# Mutating a nanobody against a RelE/ParE family toxin

The target is a type II toxin-antitoxin system RelE/ParE family toxin from the Terrabacteria group, possibly a single domain: MPNFCVEFYETPQGTFPAEEFIDEQDSKMQAKLYRLIELLEIKGSELREPYSKALRDGIFELRAQQGGDRARVLYFFVVGRRVILTNGFIKKTPKTPLSEIETARRARDAFMQNEVK

The starting binder is a nanobody: EVQLVESGGGLVQPGGSLRLSCAASGFLLIFRGMSWVRQAPGKGLEWVSYIEPKTGYTNYADSVKGRFTISRDNSKNTLYLQMNSLRAEDTASYYCARHRLSGSYFDVWGQGTLVTVSS

This is the structural model for those sequences.
């Protein structure tokens, strides 16, 4: 079976929030995030804790830790073995903030609307 | 801060060789697609060469194939362009550029290094 294709969501304003989040991290965290993305390409929907966690409404999170920082990158699946990374953040609370999940849901809705067109 | 800095340009005679370097900081080269792009005086940009993230698969413009070699040293986080059998038409400012992960092609550029091929 071919690997999943991982894509980075582009906002209507032309920004790439998840890619920009990765660039903001130090080199050790960047390496961990890129390796998790590679694992997501290979495993897709089979990726499990501790590397990934299902949140709600079809939104998932990649999970990395480096130097006390807990990095999260949110994503969703699209038909055709595609995965779209939406946004990233450093988790400062026990639960993923609802605002970050809602950002990912809005990105999914916008993405799906462009796919139909 | 993500940054690319080219070096190694200069004056060289036709038939000569030169190696350009592109030092990357703020990101790891192995995870990003990278290109060399050149601009001859008074002309537009011309893509020269590409190296894939991870695998290191390379591709070249027809005008340089067989003469130029793109490579990277991941331990030094540095991209190279080895230029052999140089010709007058290779005279240009040479830029390294980082490919975006999705969508449009380049998101980070260096300031360039000038190569002049002249007798």
């Amino acid at each position: 079976m071919p690997n999943f294709c991982v894509e980075f969501y582009e906002t209507p304003q032309g920004t790439f929030p998840a890619e920009e989040f990765i660039d903001e991290q130090d080199s050790k965290m960047q390496a961990k995030l890129y390796r998790l993305i590679e694992l997501l390409e290979i495993k897709g929907s089979e990726l499990r804790e501790p590397y990934s966690k299902a949140l709600r409404d079809g939104i998932f999170e990649l999970r990395a830790q480096q130097g006390g920082d807990r990095a999260r990158v949110l994503y969703f699946f699209v038909v055709g073995r595609r995965v779209i990374l939406t946004n990233g953040f450093i988790k400062k609370t026990p639960k993923t903030p609802l605002s970050e999940i809602e950002t990912a849901r809005r990105a999914r809705d916008a993405f799906m609307q462009n796919e139909v067109k | 801060e993500v940054q690319l800095v080219e070096s190694g340009g200069g004056l060289v005679q036709p038939g000569g060789s030169l190696r350009l370097s592109c030092a990357a900081s703020g990101f790891l080269l192995i995870f990003r697609g990278m290109s060399w792009v050149r601009q001859a005086p008074g002309k537009g940009l011309e893509w020269v060469s590409y190296i894939e993230p991870k695998t290191g698969y390379t591709n070249y413009a027809d005008s340089v194939k067989g003469r130029f070699t793109i490579s990277r040293d991941n331990s030094k986080n540095t991209l190279y362009l080895q230029m052999n059998s140089l010709r007058a038409e290779d005279t240009a400012s040479y830029y390294c550029a980082r490919h975006r992960l999705s969508g449009s092609y380049f998101d980070v550029w260096g300031q360039g290094t000038l190569v002049t091929v002249s007798s």

The site is mostly helical, with acidic target residues Glu19, Asp23, Glu38 and Glu41 alongside Gln30, Ala31 and Tyr34. A target strand contributes Phe8, and a loop contributes Phe16.

Numbering is sequential along each chain, with no antibody scheme. All mutations are in the binder and are made on the baseline, the best design so far. Every structure, gain, loss and neutral result here is computed rather than measured.

## Trial 1: Phe27Val, Arg32Tyr, Arg98His, Ser102Asp

This set is flagged for a possible large loss of predicted affinity. In the baseline, both arginines form salt bridges to target Asp23, and Arg32 also pairs with target Glu19. The variant cannot be placed reliably. Removing positive charges and adding a carboxylate probably suits this acidic surface poorly, though no single mutation can be blamed.

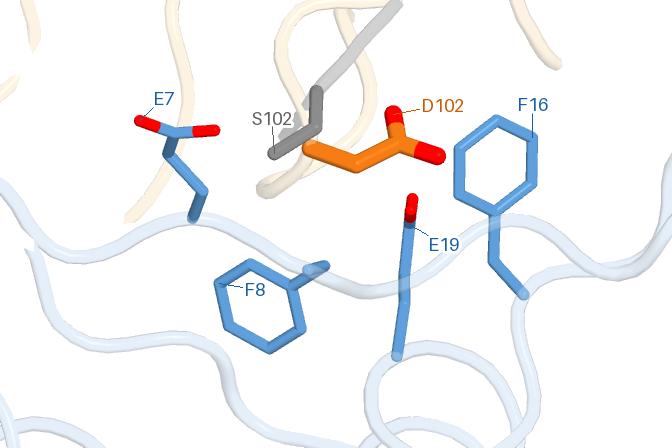
Ser102Asp overlaid on the baseline pose, with the old side chain gray, the new one orange, and target Glu7, Phe8, Phe16 and Glu19 blue. These views use one predicted model apiece and draw its polar contacts as dashes; the description keeps to bonds found in a majority of the models.

## Trial 2: Arg100His

By the model's account, Arg100His likely diminishes binding greatly. This CDR3 arginine lies against target Phe16 and pairs with target Glu19, whereas the histidine variant finds no convincing placement. A shorter, mostly neutral side chain may be an inadequate substitute in this background.

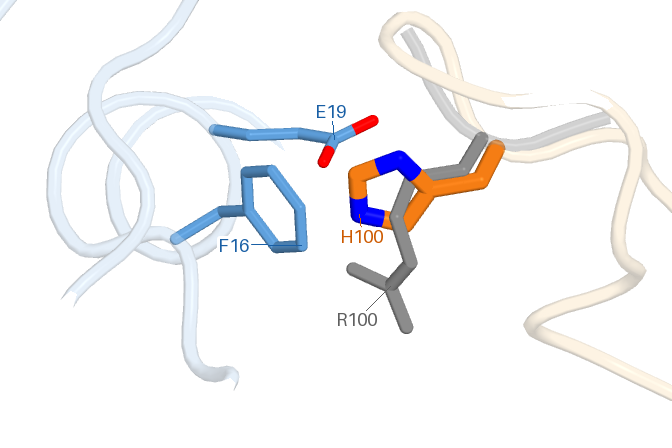
Arg100His beside target Phe16 and Glu19.

## Trial 3: Gly26Ile, Arg32Tyr, Arg98His, Leu101Arg

The predicted call on these four is much weaker binding. They remove arginine salt bridges, enlarge the glycine whose backbone hydrogen-bonds to target Gln30, and put a charge where leucine meets target Phe8 and Tyr34. Any of these could explain why the complex becomes uncertain.

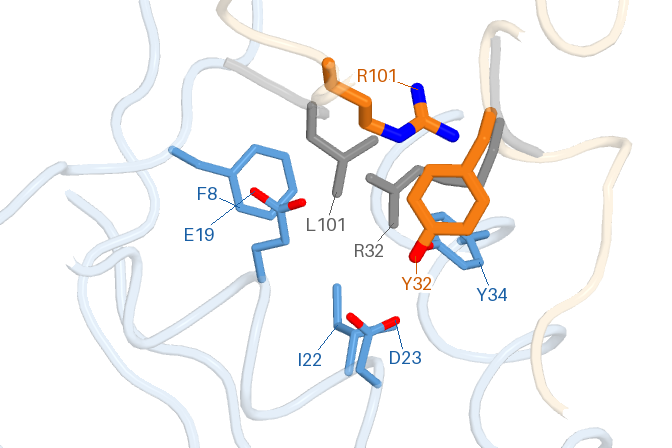
Arg32Tyr and Leu101Arg overlaid on the baseline pose, with target Phe8, Glu19, Asp23 and Tyr34.

## Trial 4: Gly26Ala, Leu28Ala, Lys54Arg, Ser102Gln

For this combination, the model expects binding to fall sharply. Leu28 in CDR1 rests on target Ser27 and Ala31, and Lys54 in CDR2 pairs with target Glu38. Alanine would cover less of the helix than leucine, but with four changes and no dependable structure, the cause stays open.

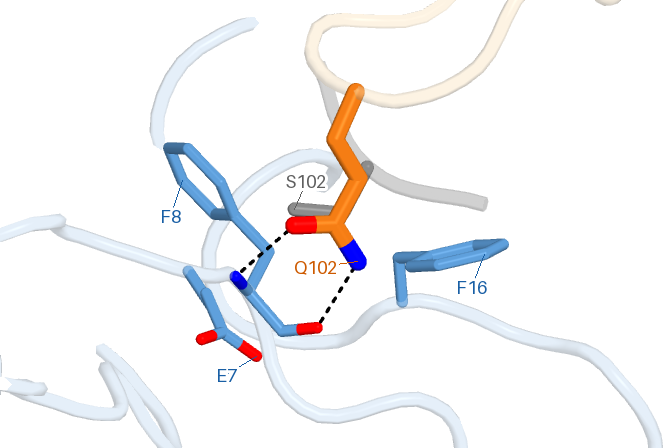
Ser102Gln near target Glu7, Phe8 and Phe16.

## Trial 5: Phe27Thr, Arg100Leu, Leu101Phe, Ser102Arg

The model flags a possible large affinity loss here. Thr27, like the phenylalanine, only grazes target Gln30. Leu100 keeps target Phe16 but loses the salt bridge to Glu19, while Phe101 keeps target Phe8 and Tyr34 and exchanges Glu19 for Ile37. Arg102 leaves target Phe8 for a salt bridge with Glu41. The new contacts apparently do not repay those lost.

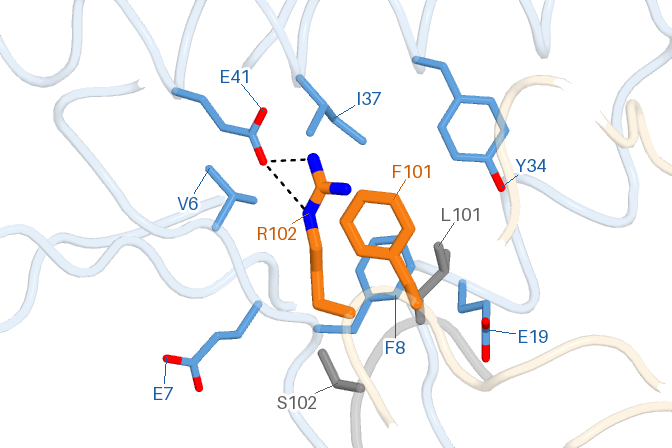
Leu101Phe and Ser102Arg among target Phe8, Glu19, Tyr34, Ile37 and Glu41.

## Trial 6: Leu101Lys

According to the model, Leu101Lys likely weakens binding severely. The leucine sits among target Phe8, Glu19 and Tyr34, and lysine yields no trustworthy arrangement. Despite the nearby glutamate, partly burying a charge there is probably costly.

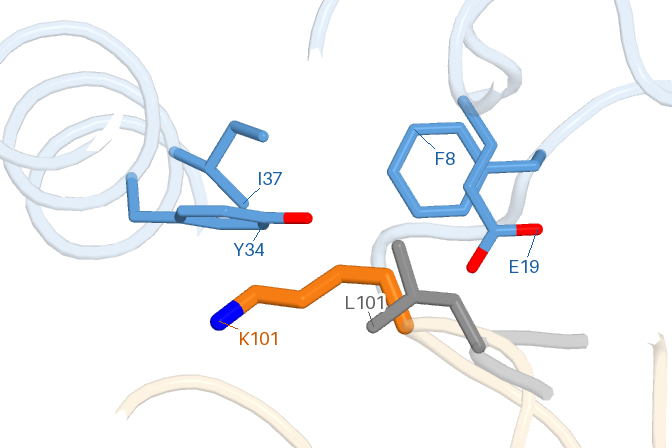
Leu101Lys with target Phe8, Glu19, Tyr34 and Ile37.

## Trial 7: Ser102Ile

On Ser102Ile, the prediction is greatly reduced binding. This CDR3 serine touches target Phe8 and hydrogen-bonds to its backbone. Isoleucine lacks the hydroxyl and adds bulk beside the strand, which may be why its docking is unresolved.

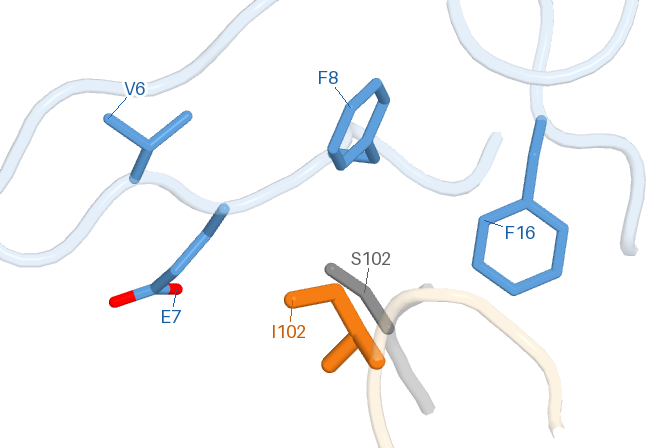
Ser102Ile overlaid on the baseline pose, with target Val6, Glu7, Phe8 and Phe16.

## Trial 8: Phe31Tyr

For Phe31Tyr, the model expects binding to rise, and the mutation joins the baseline. Both rings lie against target Ala31 and Tyr34, so the contacts do not explain the gain. The hydroxyl may simply suit the polar surroundings of this CDR1 position.

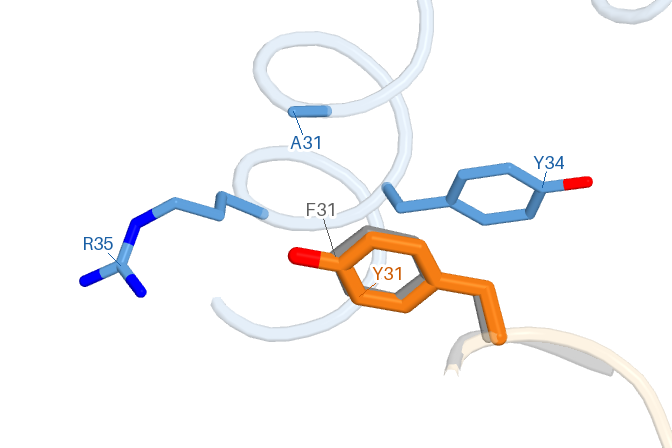
Phe31Tyr beside target Ala31, Tyr34 and Arg35.

## Trial 9: Leu28Ile, Tyr57Thr, Arg100His, Tyr105Ser

This set is flagged for a possible gain in predicted affinity, and all four mutations carry forward. Ile28 keeps target Ala31 and shifts from Ser27 to Gln30. His100 stays on target Phe16 and replaces the Glu19 salt bridge with close contact and a hydrogen bond. Binder positions 57 and 105 make no lasting target contact before or after. Elsewhere, binder Arg32 settles against target Glu19, and binder Tyr31 loses target Ala31.

Arg100His alone fares badly in trial 2, so its effect seems to depend on the surrounding sequence. None of the four can take individual credit.

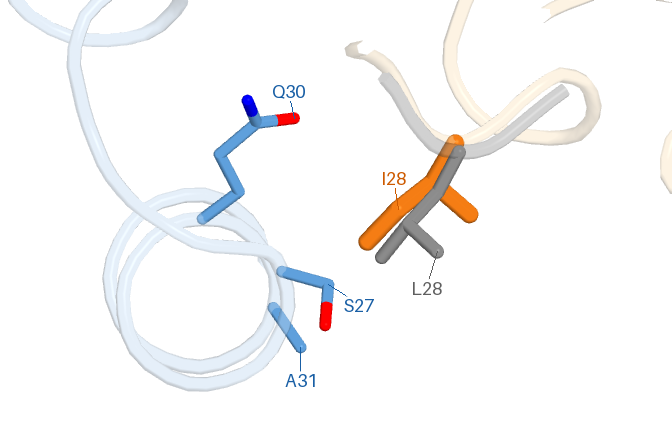
Leu28Ile beside target Ser27, Gln30 and Ala31.

## Trial 10: Tyr31Ser

The model suggests that Tyr31Ser greatly diminishes binding. Serine probably cannot replace the broad ring surface that meets target Tyr34, and no well-defined complex emerges.

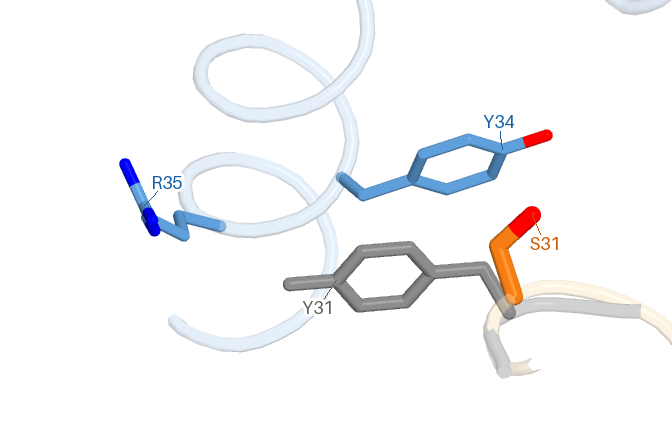
Tyr31Ser overlaid on the baseline pose, with target Tyr34 and Arg35.

## Trial 11: Leu101Ile

The predicted call on Leu101Ile is reduced binding. Isoleucine keeps target Phe8 and Glu19, including its backbone hydrogen bond to the latter, but loses target Tyr34. Branching closer to the backbone seems to fit this hollow less well.

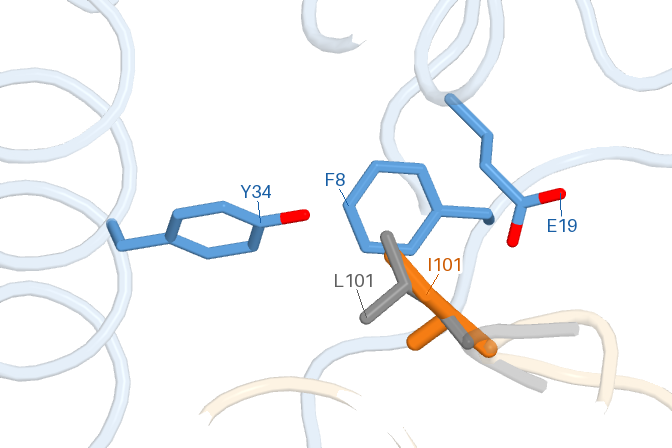
Leu101Ile among target Phe8, Glu19 and Tyr34.

## Trial 12: Ile28Asn, Tyr31His, Arg32Gly, His100Arg

With these four, binding is expected to fall steeply. CDR1 gives up hydrophobic surface and its salt bridges to target Glu19 and Asp23, and the binding mode becomes unclear. Restoring Arg100 does not rescue the combination.

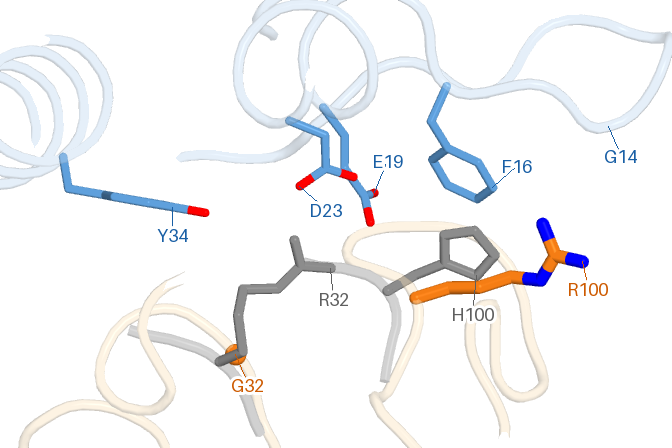
His100Arg and Arg32Gly overlaid on the baseline pose, with target Phe16, Glu19, Asp23 and Tyr34.

## Trial 13: Phe27Ser

Phe27Ser is flagged as possibly neutral for predicted affinity, and the baseline keeps phenylalanine. The ring only brushes target Asp23 and Gln30, and serine still skims Gln30, so there is probably little to lose. Nearby, binder Ile28 gains target Ser27, while binder Arg32 trades close packing with target Glu19 for contact and a hydrogen bond with target Tyr34.

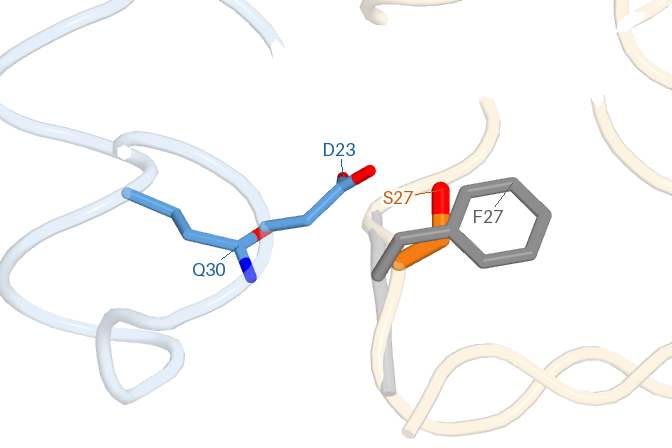
Phe27Ser near target Asp23 and Gln30.

## Trial 14: Arg32Met, Lys54Arg, Ser102Asp, Asp107Ser

From what the model says, this group likely weakens binding greatly. Asp107Ser removes a like charge near target Glu19 and Asp23, but Arg32Met removes salt bridges to those same residues. Lys54 by now pairs with target Glu38 and Glu41, and Ser102 still bonds to the target strand. Without a credible variant structure, what replaces these contacts is unknown.

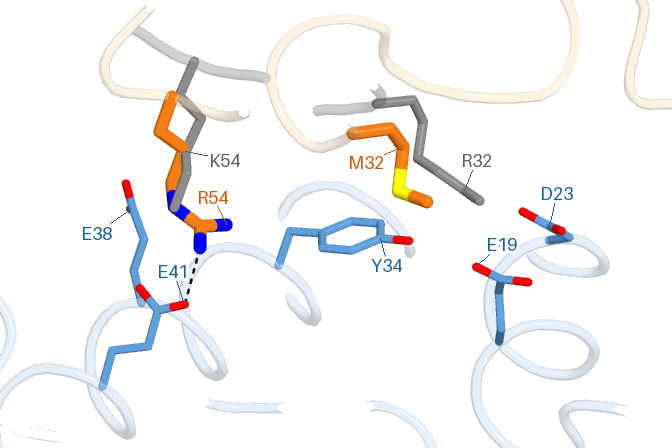
Lys54Arg and Arg32Met with target Glu19, Asp23, Tyr34, Glu38 and Glu41.

## Trial 15: Tyr31Phe

For the reversion Tyr31Phe, the prediction is weaker binding. Either ring contacts target Tyr34, so the reason is again not visible, but the preference for the hydroxyl now holds in two backgrounds.

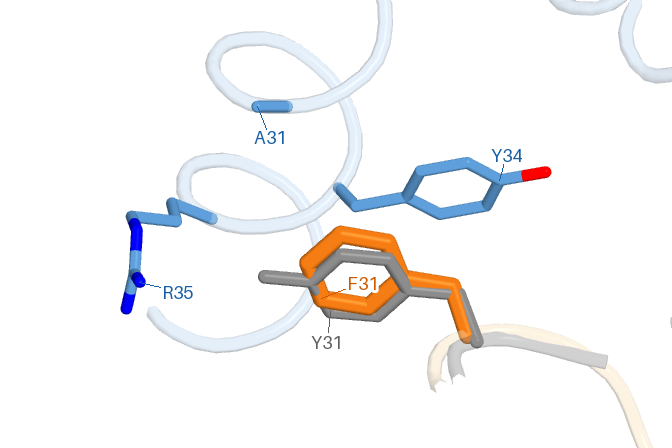
Tyr31Phe beside target Ala31, Tyr34 and Arg35.

## Trial 16: Leu101Phe

For Leu101Phe, the model expects binding to drop sharply. Leucine's fit among target Phe8, Glu19 and Tyr34 gives way to an uncertain placement. Taken with isoleucine and lysine, this suggests that shape matters here as well as hydrophobicity.

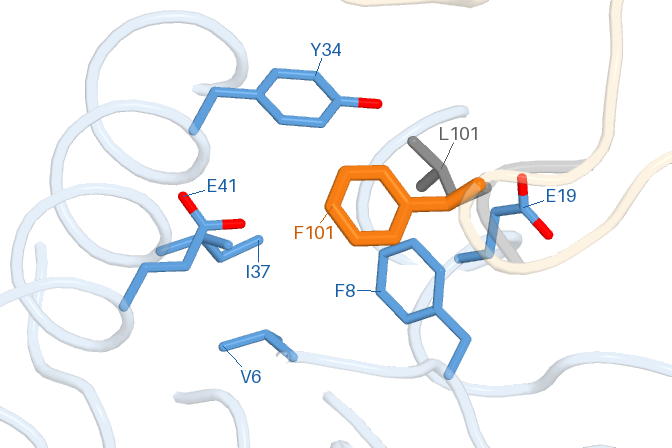
Leu101Phe among target Phe8, Glu19, Tyr34 and Ile37.

## Trial 17: Arg32Leu

Arg32Leu draws a flag for a possible large loss of modelled affinity. Leucine cannot form the salt bridges to target Glu19 and Asp23, and the nanobody has no settled orientation. This lone substitution is the clearest evidence that Arg32 matters, probably through its charge.

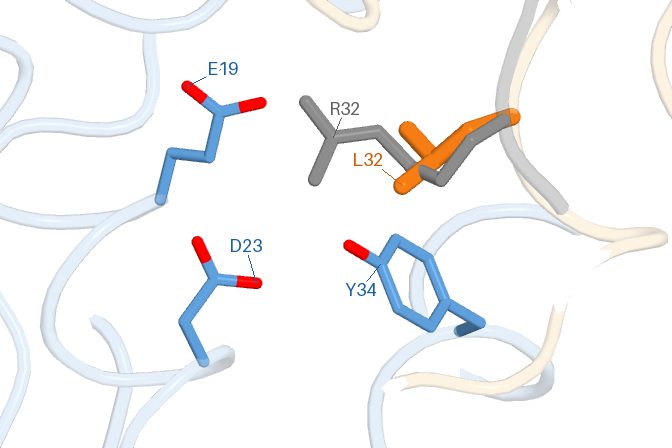
Arg32Leu with target Glu19, Asp23 and Tyr34.

## Trial 18: Ser102Arg

By the model's estimate, Ser102Arg likely diminishes binding greatly. The hydroxyl that bonds to the backbone of target Phe8 is gone, and the variant cannot be positioned with confidence. Even on an acidic target, positive charge seems no substitute for that short-range fit.

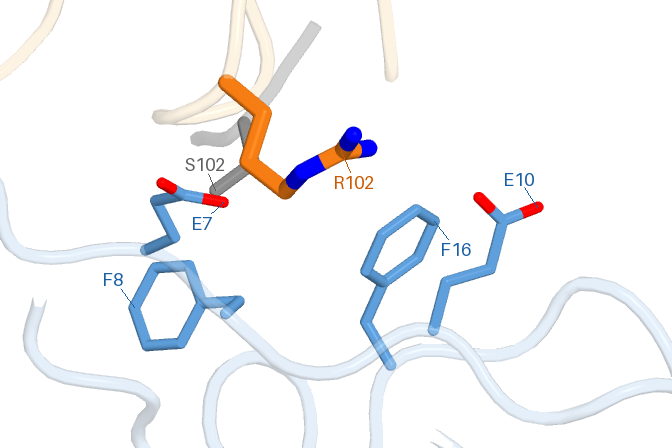
Ser102Arg near target Glu7, Phe8, Glu10 and Phe16.

## The resulting design

The best design comes from trial 9 and carries Leu28Ile, Phe31Tyr, Tyr57Thr, Arg100His and Tyr105Ser. It is predicted to be far better than the start, with moderate confidence in its interface.

Its sequence is: EVQLVESGGGLVQPGGSLRLSCAASGFILIYRGMSWVRQAPGKGLEWVSYIEPKTGTTNYADSVKGRFTISRDNSKNTLYLQMNSLRAEDTASYYCARHHLSGSSFDVWGQGTLVTVSS

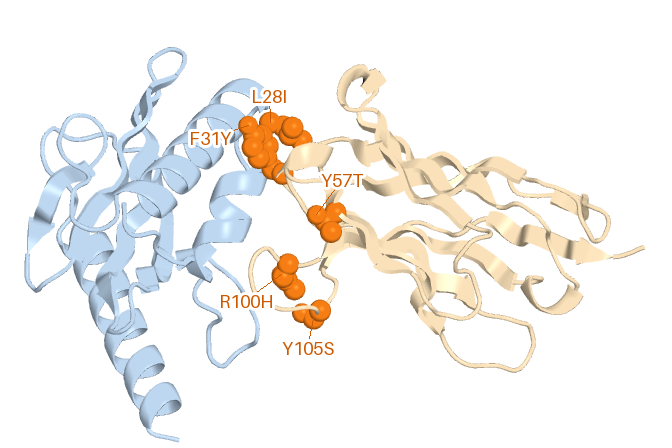
The final complex, with the target pale blue, the binder pale orange and the side chains that differ from the start as orange spheres.

## What this target wants from a binder

The predictions favor positive charge facing the target's acids: binder Arg32 at Glu19 and Asp23, binder Arg98 at Asp23, and binder Lys54 at Glu38 and Glu41. Of these, only Arg32 is tested alone.

Around the target's aromatic residues, they favor particular shapes: tyrosine at binder position 31 against Tyr34, leucine at 101 between Phe8 and Tyr34, and a small serine at 102 bonding to the Phe8 backbone. Binder Ile28 and His100 also line the interface, but are supported only as part of a combination. Binder position 27 tolerates serine.

The changes to avoid, on these predictions, are removing the charge at binder position 32, dropping the ring or hydroxyl at 31, altering the charge, bulk or branching at 101, and enlarging 102.